The surface we are looking at is a stretch of β-sheet on RaiA, a bacterial ribosome-associated translation inhibitor. Small and hydrophobic side chains lie among charged ones here, and a nanobody covers them mainly with its CDR2 and CDR3 loops.

Here is the target: MELRISARHFELEPEVKEYAEEKIMQLKKFFPDRKNKEEKFIDASLVLTLEKHRHRAELYLSIPGKKMFTKSETKDIYASIDEVSHKMERMIRDYLDKLNHHKKSVSKEMKRKEFVGEEEI

And here is the starting nanobody: QVQLVESGGGLVQAGGSLRLSCTASGYTSGINVMAWYRQAPGKERELVAAIYTNGGTNYADSVKGRFTISRDNTKNTVSLQMDSLKPEDTAVYYCNAWVFYGDSGDGDDFWGQGTQVTVSS

In silico complex, binder last:
Amino acid sequence: MELRISARHFELEPEVKEYAEEKIMQLKKFFPDRKNKEEKFIDASLVLTLEKHRHRAELYLSIPGKKMFTKSETKDIYASIDEVSHKMERMIRDYLDKLNHHKKSVSKEMKRKEFVGEEEI
Amino acid sequence: QVQLVESGGGLVQAGGSLRLSCTASGYTSGINVMAWYRQAPGKERELVAAIYTNGGTNYADSVKGRFTISRDNTKNTVSLQMDSLKPEDTAVYYCNAWVFYGDSGDGDDFWGQGTQVTVSS
Repeated sequence: MELRISARHFELEPEVKEYAEEKIMQLKKFFPDRKNKEEKFIDASLVLTLEKHRHRAELYLSIPGKKMFTKSETKDIYASIDEVSHKMERMIRDYLDKLNHHKKSVSKEMKRKEFVGEEEI
Repeated sequence: QVQLVESGGGLVQAGGSLRLSCTASGYTSGINVMAWYRQAPGKERELVAAIYTNGGTNYADSVKGRFTISRDNTKNTVSLQMDSLKPEDTAVYYCNAWVFYGDSGDGDDFWGQGTQVTVSS
């Protein structure tokens, strides 16, 4: 998982950058693909903006076949980072649940296809 | 529905410069991210640079300081100024646009056909 962080209209302090890296890189745990040998590109981009004393965090996630986005804006940069990380985790869990449900449907279709004797995929 | 058209690729000597351009058409009002990716033969497609609606940018470490991404919102055009080119920059360069419909959720992404950049030693 690659993570890139940019800051707009303020200087990003190293402490905040390290916090954001640690917090967001935890999302990698949902995409364990090393044993399957299939390459799964997971890119994350965090864009932090300061406007009128508010910190907007925008988190973009790119995984194979899916683009995801969430944002938060608060007066506290750490709170904004926490909120987008939490929202993205929820979105990832929902996506993985849908994938599990879809795999069951495809598996049933494949079994039915074999029973009917149709040509192999 | 977004169509992307790239231009500006070609052959250049090491140390030279090229400017890539990508123009979006169709449903362009919802574009949140415009980016350049590249893929060299036998390698995985990688992010080169991205620009966001807030004007923030991200660059791959390998091109930082040499490449500059810019966006003309009035024409929905993104450009990549590539200076100090190296043979390692040889790749097909792809324009990519992300469209999201709100504060959180899935998005659509669109790709150009790609343009070849070849840097001779």

Numbering runs sequentially along each chain, without an antibody scheme. Every structure, and every effect of a swap, is inferred by computation rather than measured. Each candidate is built on the best nanobody so far, the parent, and compared with it.

We begin with histidine in place of Tyr52, in CDR2, and asparagine in place of nearby Tyr59. The pair is predicted to weaken binding. In the parent, Tyr52 lies against the target's Ser45, Val47 and Tyr60 and hydrogen-bonds to that serine, while the nanobody's Tyr59 only grazes the target's Arg4. The candidate cannot be placed reliably, so its contacts are unknown.

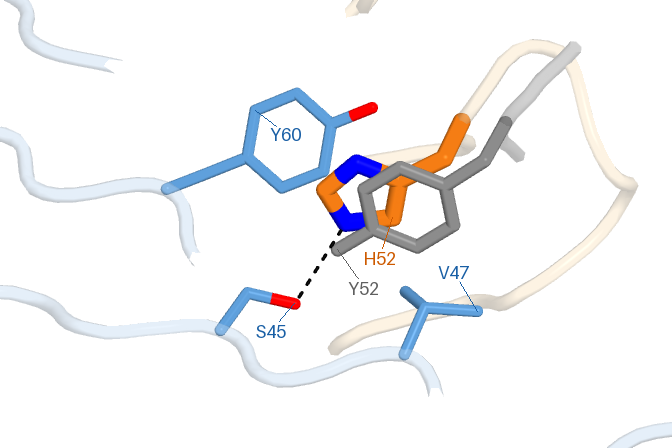
Histidine in place of Tyr52 near the target's Ser45, Val47 and Tyr60, with the old side chain gray, the new one orange and target residues blue. Dashes in these pictures mark polar contacts in a single prediction; only those that persist from model to model count as bonds in the text.

Next come valine in place of Tyr52 and histidine in place of Gly105, in CDR3. Predicted affinity falls, again without a dependable pose. Valine may cover too little of the tyrosine's patch, or histidine may disturb the backbone hydrogen bond from Gly105 to the target's Phe69.

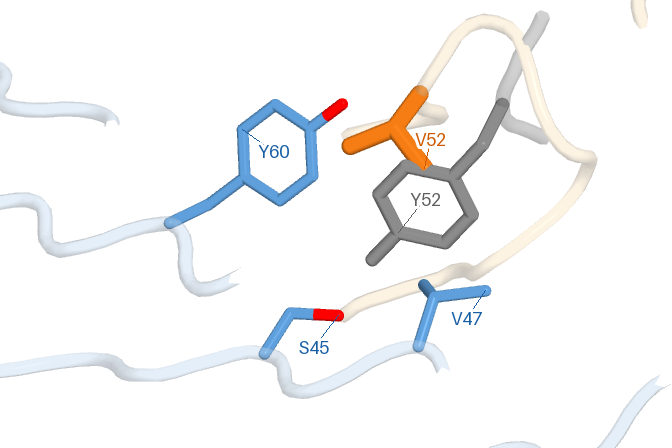
Valine in place of Tyr52, with the target's Ser45, Val47 and Tyr60.

Now take phenylalanine in place of Tyr52, with lysine in place of Thr53. This is predicted to improve binding. The ring keeps its three target partners but loses the hydrogen bond to Ser45, which is evidently dispensable here. Neither residue at 53 touches the target steadily, and we cannot divide the credit. Both swaps carry forward.

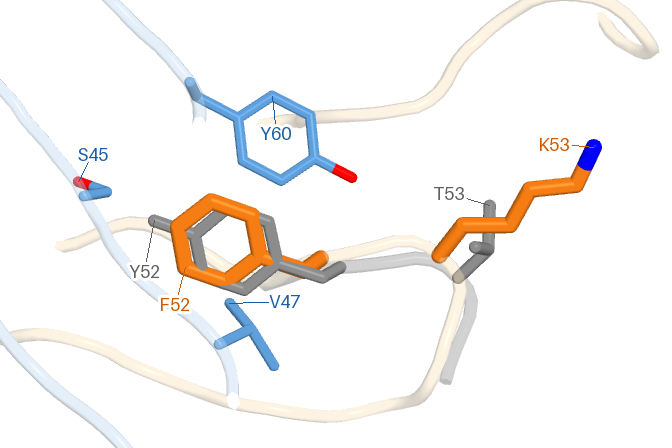
Phenylalanine in place of Tyr52 and lysine in place of Thr53, with the target's Ser45, Val47 and Tyr60.

Phenylalanine in place of Asn54, also in CDR2, brings a predicted gain. The asparagine's hydrogen bond to the target's Glu58 goes, while the backbone bond to its Arg8 stays. The new ring rests on the target's Arg56, Glu58 and Lys71. Charged side chains have hydrocarbon stems, and covering these probably outweighs a few contacts lost from CDR3. This becomes the parent.

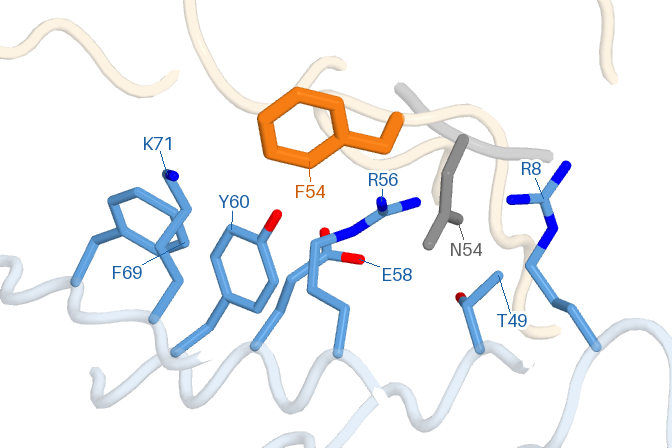
Phenylalanine in place of Asn54, among the target's Arg8, Thr49, Arg56, Glu58, Tyr60, Phe69 and Lys71.

With leucine in place of both Phe52 and Phe54, predicted affinity falls sharply, and no trustworthy arrangement emerges. Leucine is hydrophobic too, so flat ring shape may matter at one or both sites.

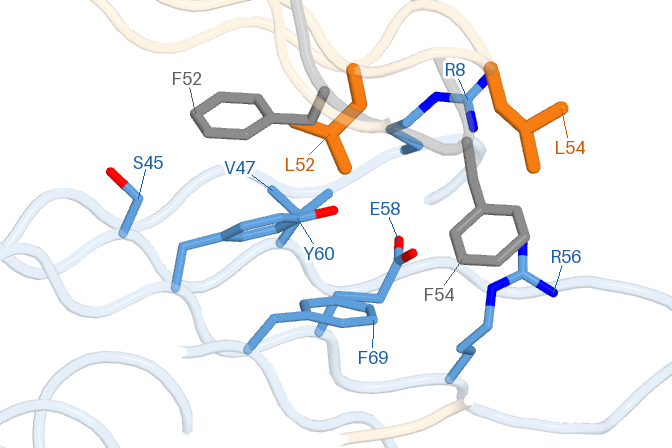
Leucine in place of Phe52 and Phe54, with the target's Arg8, Ser45, Val47, Arg56, Glu58, Tyr60 and Phe69.

Lysine in place of Phe54 gives a large predicted loss. The ring's packing and the backbone bond to the target's Arg8 disappear, and the new positive charge sits near the target's Lys71. Repulsion probably adds to the cost, even though the nanobody's Asp103 now forms a salt bridge with Lys71.

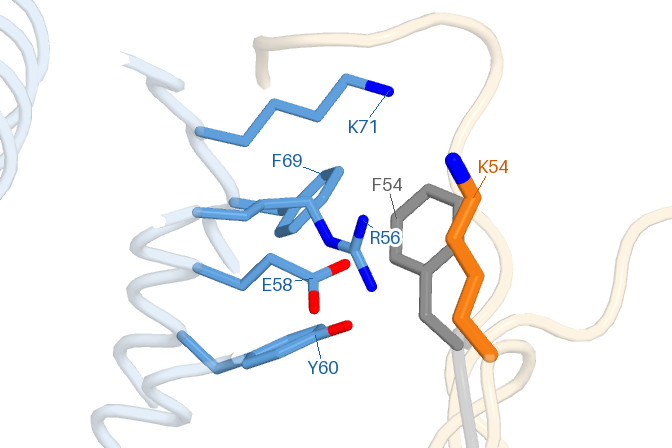
Lysine in place of Phe54, with the target's Arg56, Glu58, Tyr60, Phe69 and Lys71.

Arginine in place of Phe52 is predicted to impair binding severely. There is no credible pose to inspect, but a long, charged side chain seems a poor match for the target's Val47 and Tyr60, where the ring sat.

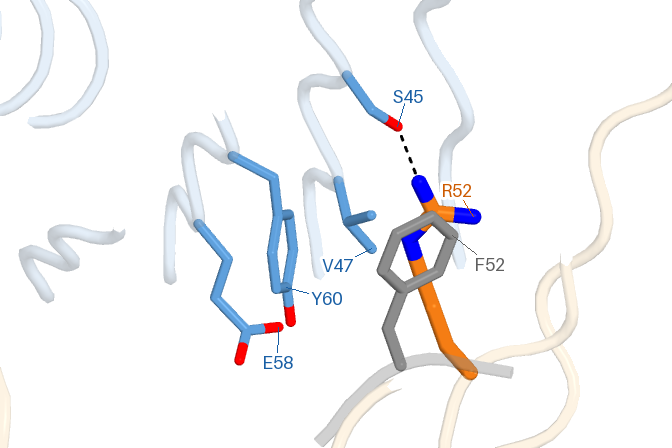
Arginine in place of Phe52, with the target's Ser45, Val47, Glu58 and Tyr60.

Further along CDR2, threonine in place of Gly56 is predicted to weaken binding greatly. Glycine just brushes the target's Arg8 and Val47. Threonine packs against Val47, and CDR3 recovers some contacts, but the nanobody's Phe54 comes off the target's Lys71. The contacts hardly explain so large an effect; perhaps the loop needs glycine's compactness or backbone freedom.

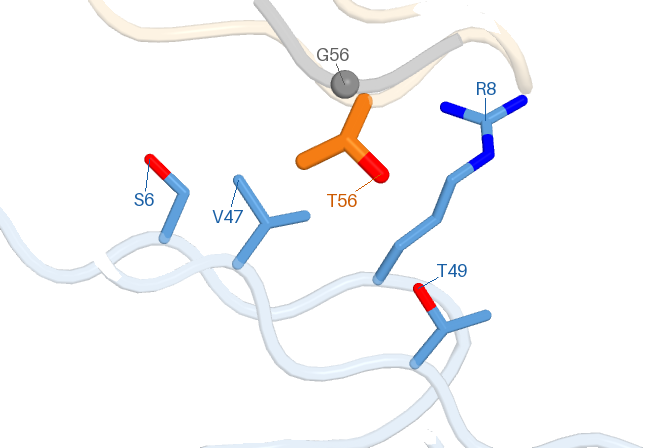
Threonine in place of Gly56, with the target's Ser6, Arg8, Val47 and Thr49.

What about tyrosine in place of Phe52, together with serine in place of Gly107, in CDR3? The result is a large predicted loss. Tyrosine restores the hydrogen bond to the target's Ser45. Serine touches the target's Lys67 and bonds to its backbone, but glycine's backbone-to-backbone link there is gone, as is the one from the nanobody's Gly105 to Phe69. Disrupted backbone pairing is a plausible cause, though the swaps are not separated.

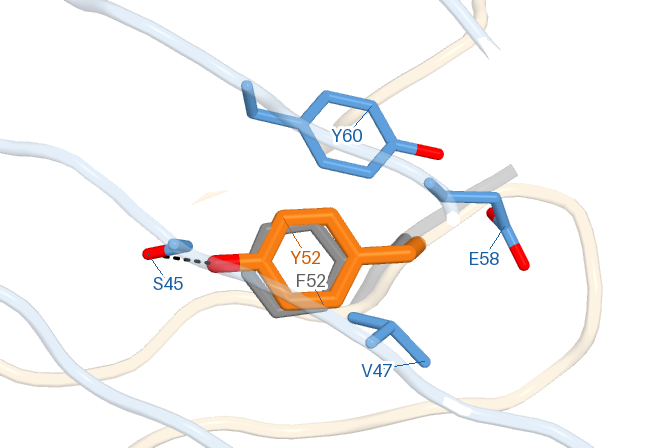
Tyrosine in place of Phe52, with the target's Ser45, Val47, Glu58 and Tyr60.

For tryptophan in place of Phe52, predicted affinity falls steeply, and the nanobody's position becomes uncertain. Being aromatic is apparently not enough: the double ring may be too bulky for the patch that holds phenylalanine or tyrosine.

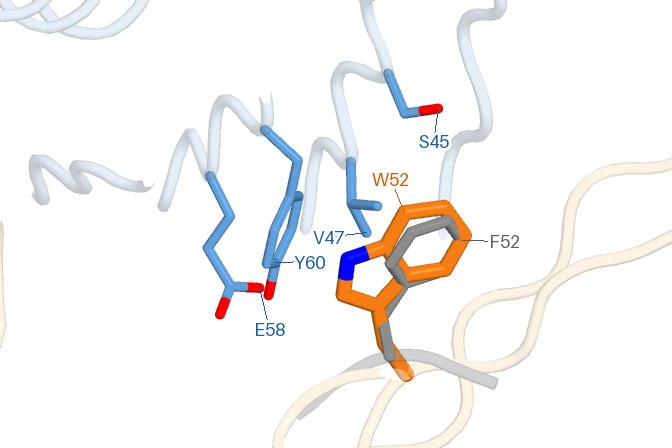
Tryptophan in place of Phe52, with the target's Ser45, Val47, Glu58 and Tyr60.

Arginine in place of Gly107 is predicted to impair binding heavily. The backbone bond to the target's Lys67 survives, and at the target's Lys71 the nanobody trades Phe54's contact for several from Asp103. That leaves the drop largely unexplained. Since the serine candidate also fares badly, this position may have little tolerance for a side chain.

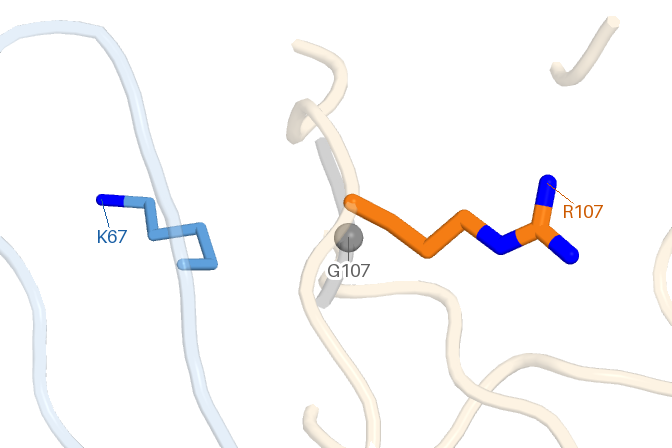
Arginine in place of Gly107, with the target's Lys67.

Leucine in place of Phe100, in CDR3, produces a large predicted loss. The ring spans the target's Lys67, Met68 and Phe69, whereas leucine reaches only Phe69. The nanobody's Trp98 shifts onto Met68 and Phe69, leaving the target's Leu61 and Ser62. This suggests that the two rings cover the sheet together, and that one cannot make up for the other.

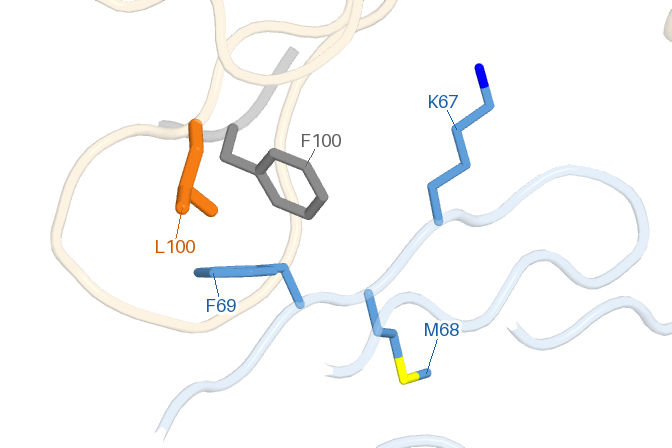
Leucine in place of Phe100, with the target's Lys67, Met68 and Phe69.

With alanine in place of Phe54, predicted affinity falls. The backbone bond to the target's Arg8 remains, but the packing on its Arg56, Glu58 and Lys71 is lost. The penalty is smaller than with lysine, which fits the idea that removing the ring costs something and adding positive charge costs more.

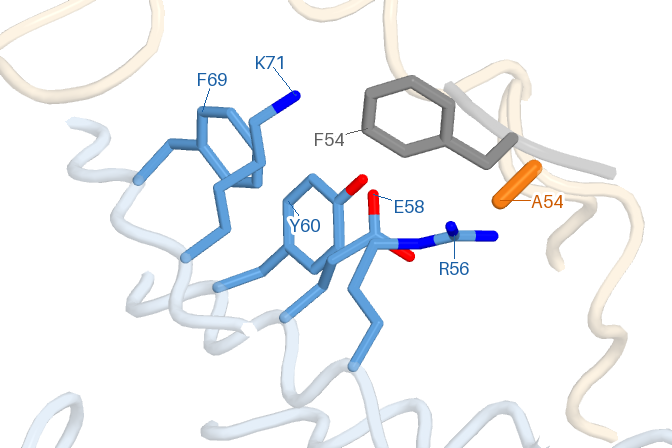
Alanine in place of Phe54, with the target's Arg56, Glu58, Tyr60, Phe69 and Lys71.

Isoleucine in place of Asp106, in CDR3, is predicted to strengthen binding. In the parent, the aspartate only skims the target's Lys66, Lys67, Met68 and Met91. Isoleucine settles against Lys66 and Met68, while the nanobody's Asp108 gains a salt bridge to Lys66. The loop thus seems to add hydrophobic contact while a neighbor pairs with the charge. This is the new parent.

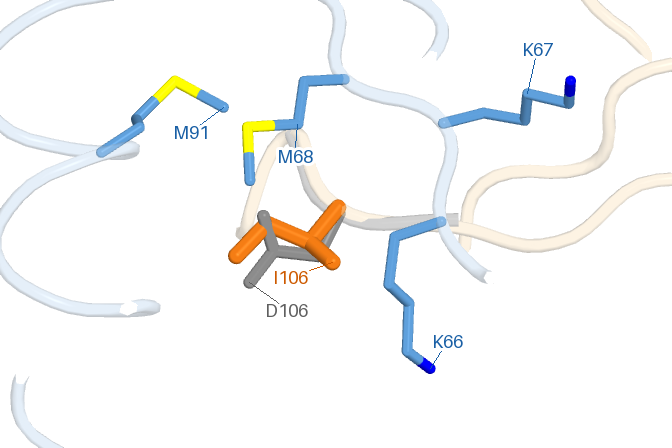
Isoleucine in place of Asp106, with the target's Lys66, Lys67, Met68 and Met91.

Arginine in place of Phe100, combined with serine in place of Asp108, is predicted to weaken binding drastically. No convincing pose is found. One swap removes the ring beside the target's Lys67, and the other removes the acid paired with its Lys66. Both make the loop more positive beside these lysines, and either could be responsible.

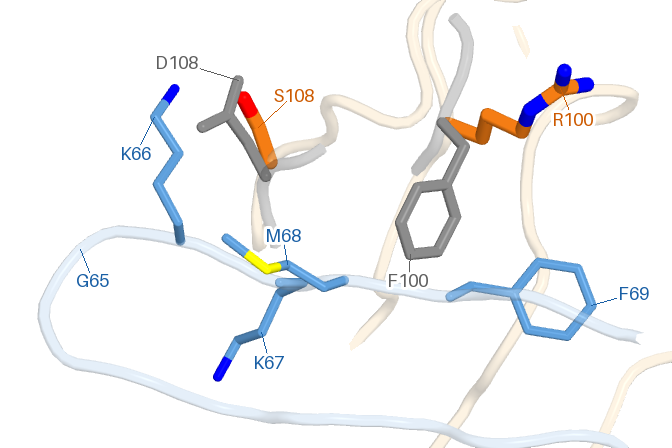
Arginine in place of Phe100 and serine in place of Asp108, laid onto the parent's pose, with the target's Gly65, Lys66, Lys67, Met68 and Phe69.

The best design overall therefore carries Phe52, Lys53, Phe54 and Ile106. It has a confidently modelled interface and is predicted to bind far better than the starting nanobody.

Its sequence is: QVQLVESGGGLVQAGGSLRLSCTASGYTSGINVMAWYRQAPGKERELVAAIFKFGGTNYADSVKGRFTISRDNTKNTVSLQMDSLKPEDTAVYYCNAWVFYGDSGIGDDFWGQGTQVTVSS

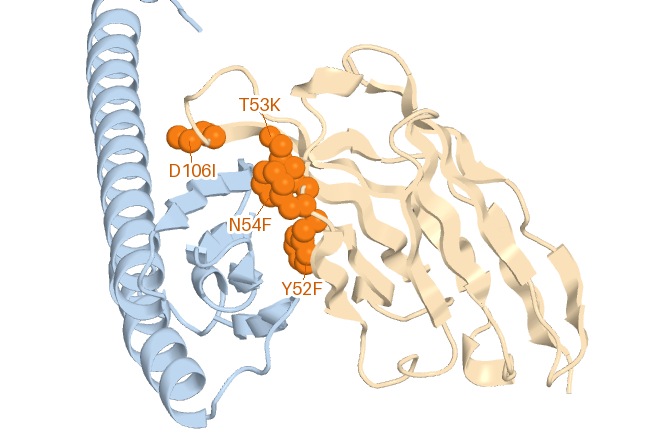
The final complex, with the target pale blue, the nanobody pale orange and the side chains that differ from the start as orange spheres.

So what does this target want? The predictions favor aromatic rings spread across its sheet. In CDR2, that means phenylalanine at 52, over the target's Ser45, Val47 and Tyr60, and at 54, over its Arg56, Glu58 and Lys71. In CDR3, Trp98 and Phe100 cover the target from Tyr60 to Ser62 and from Lys67 to Phe69. The favored loop also has Gly105 and Gly107 pairing with the target's backbone, a hydrophobic side chain at 106 against its Lys66 and Met68, and aspartates at 108 and 109 facing its Lys66 and Lys67.

The predictions argue against tryptophan or arginine at the nanobody's position 52, positive charge at 54, shrinking the side chain at 54 or 100, and adding side chains like those tried at Gly56 and Gly107.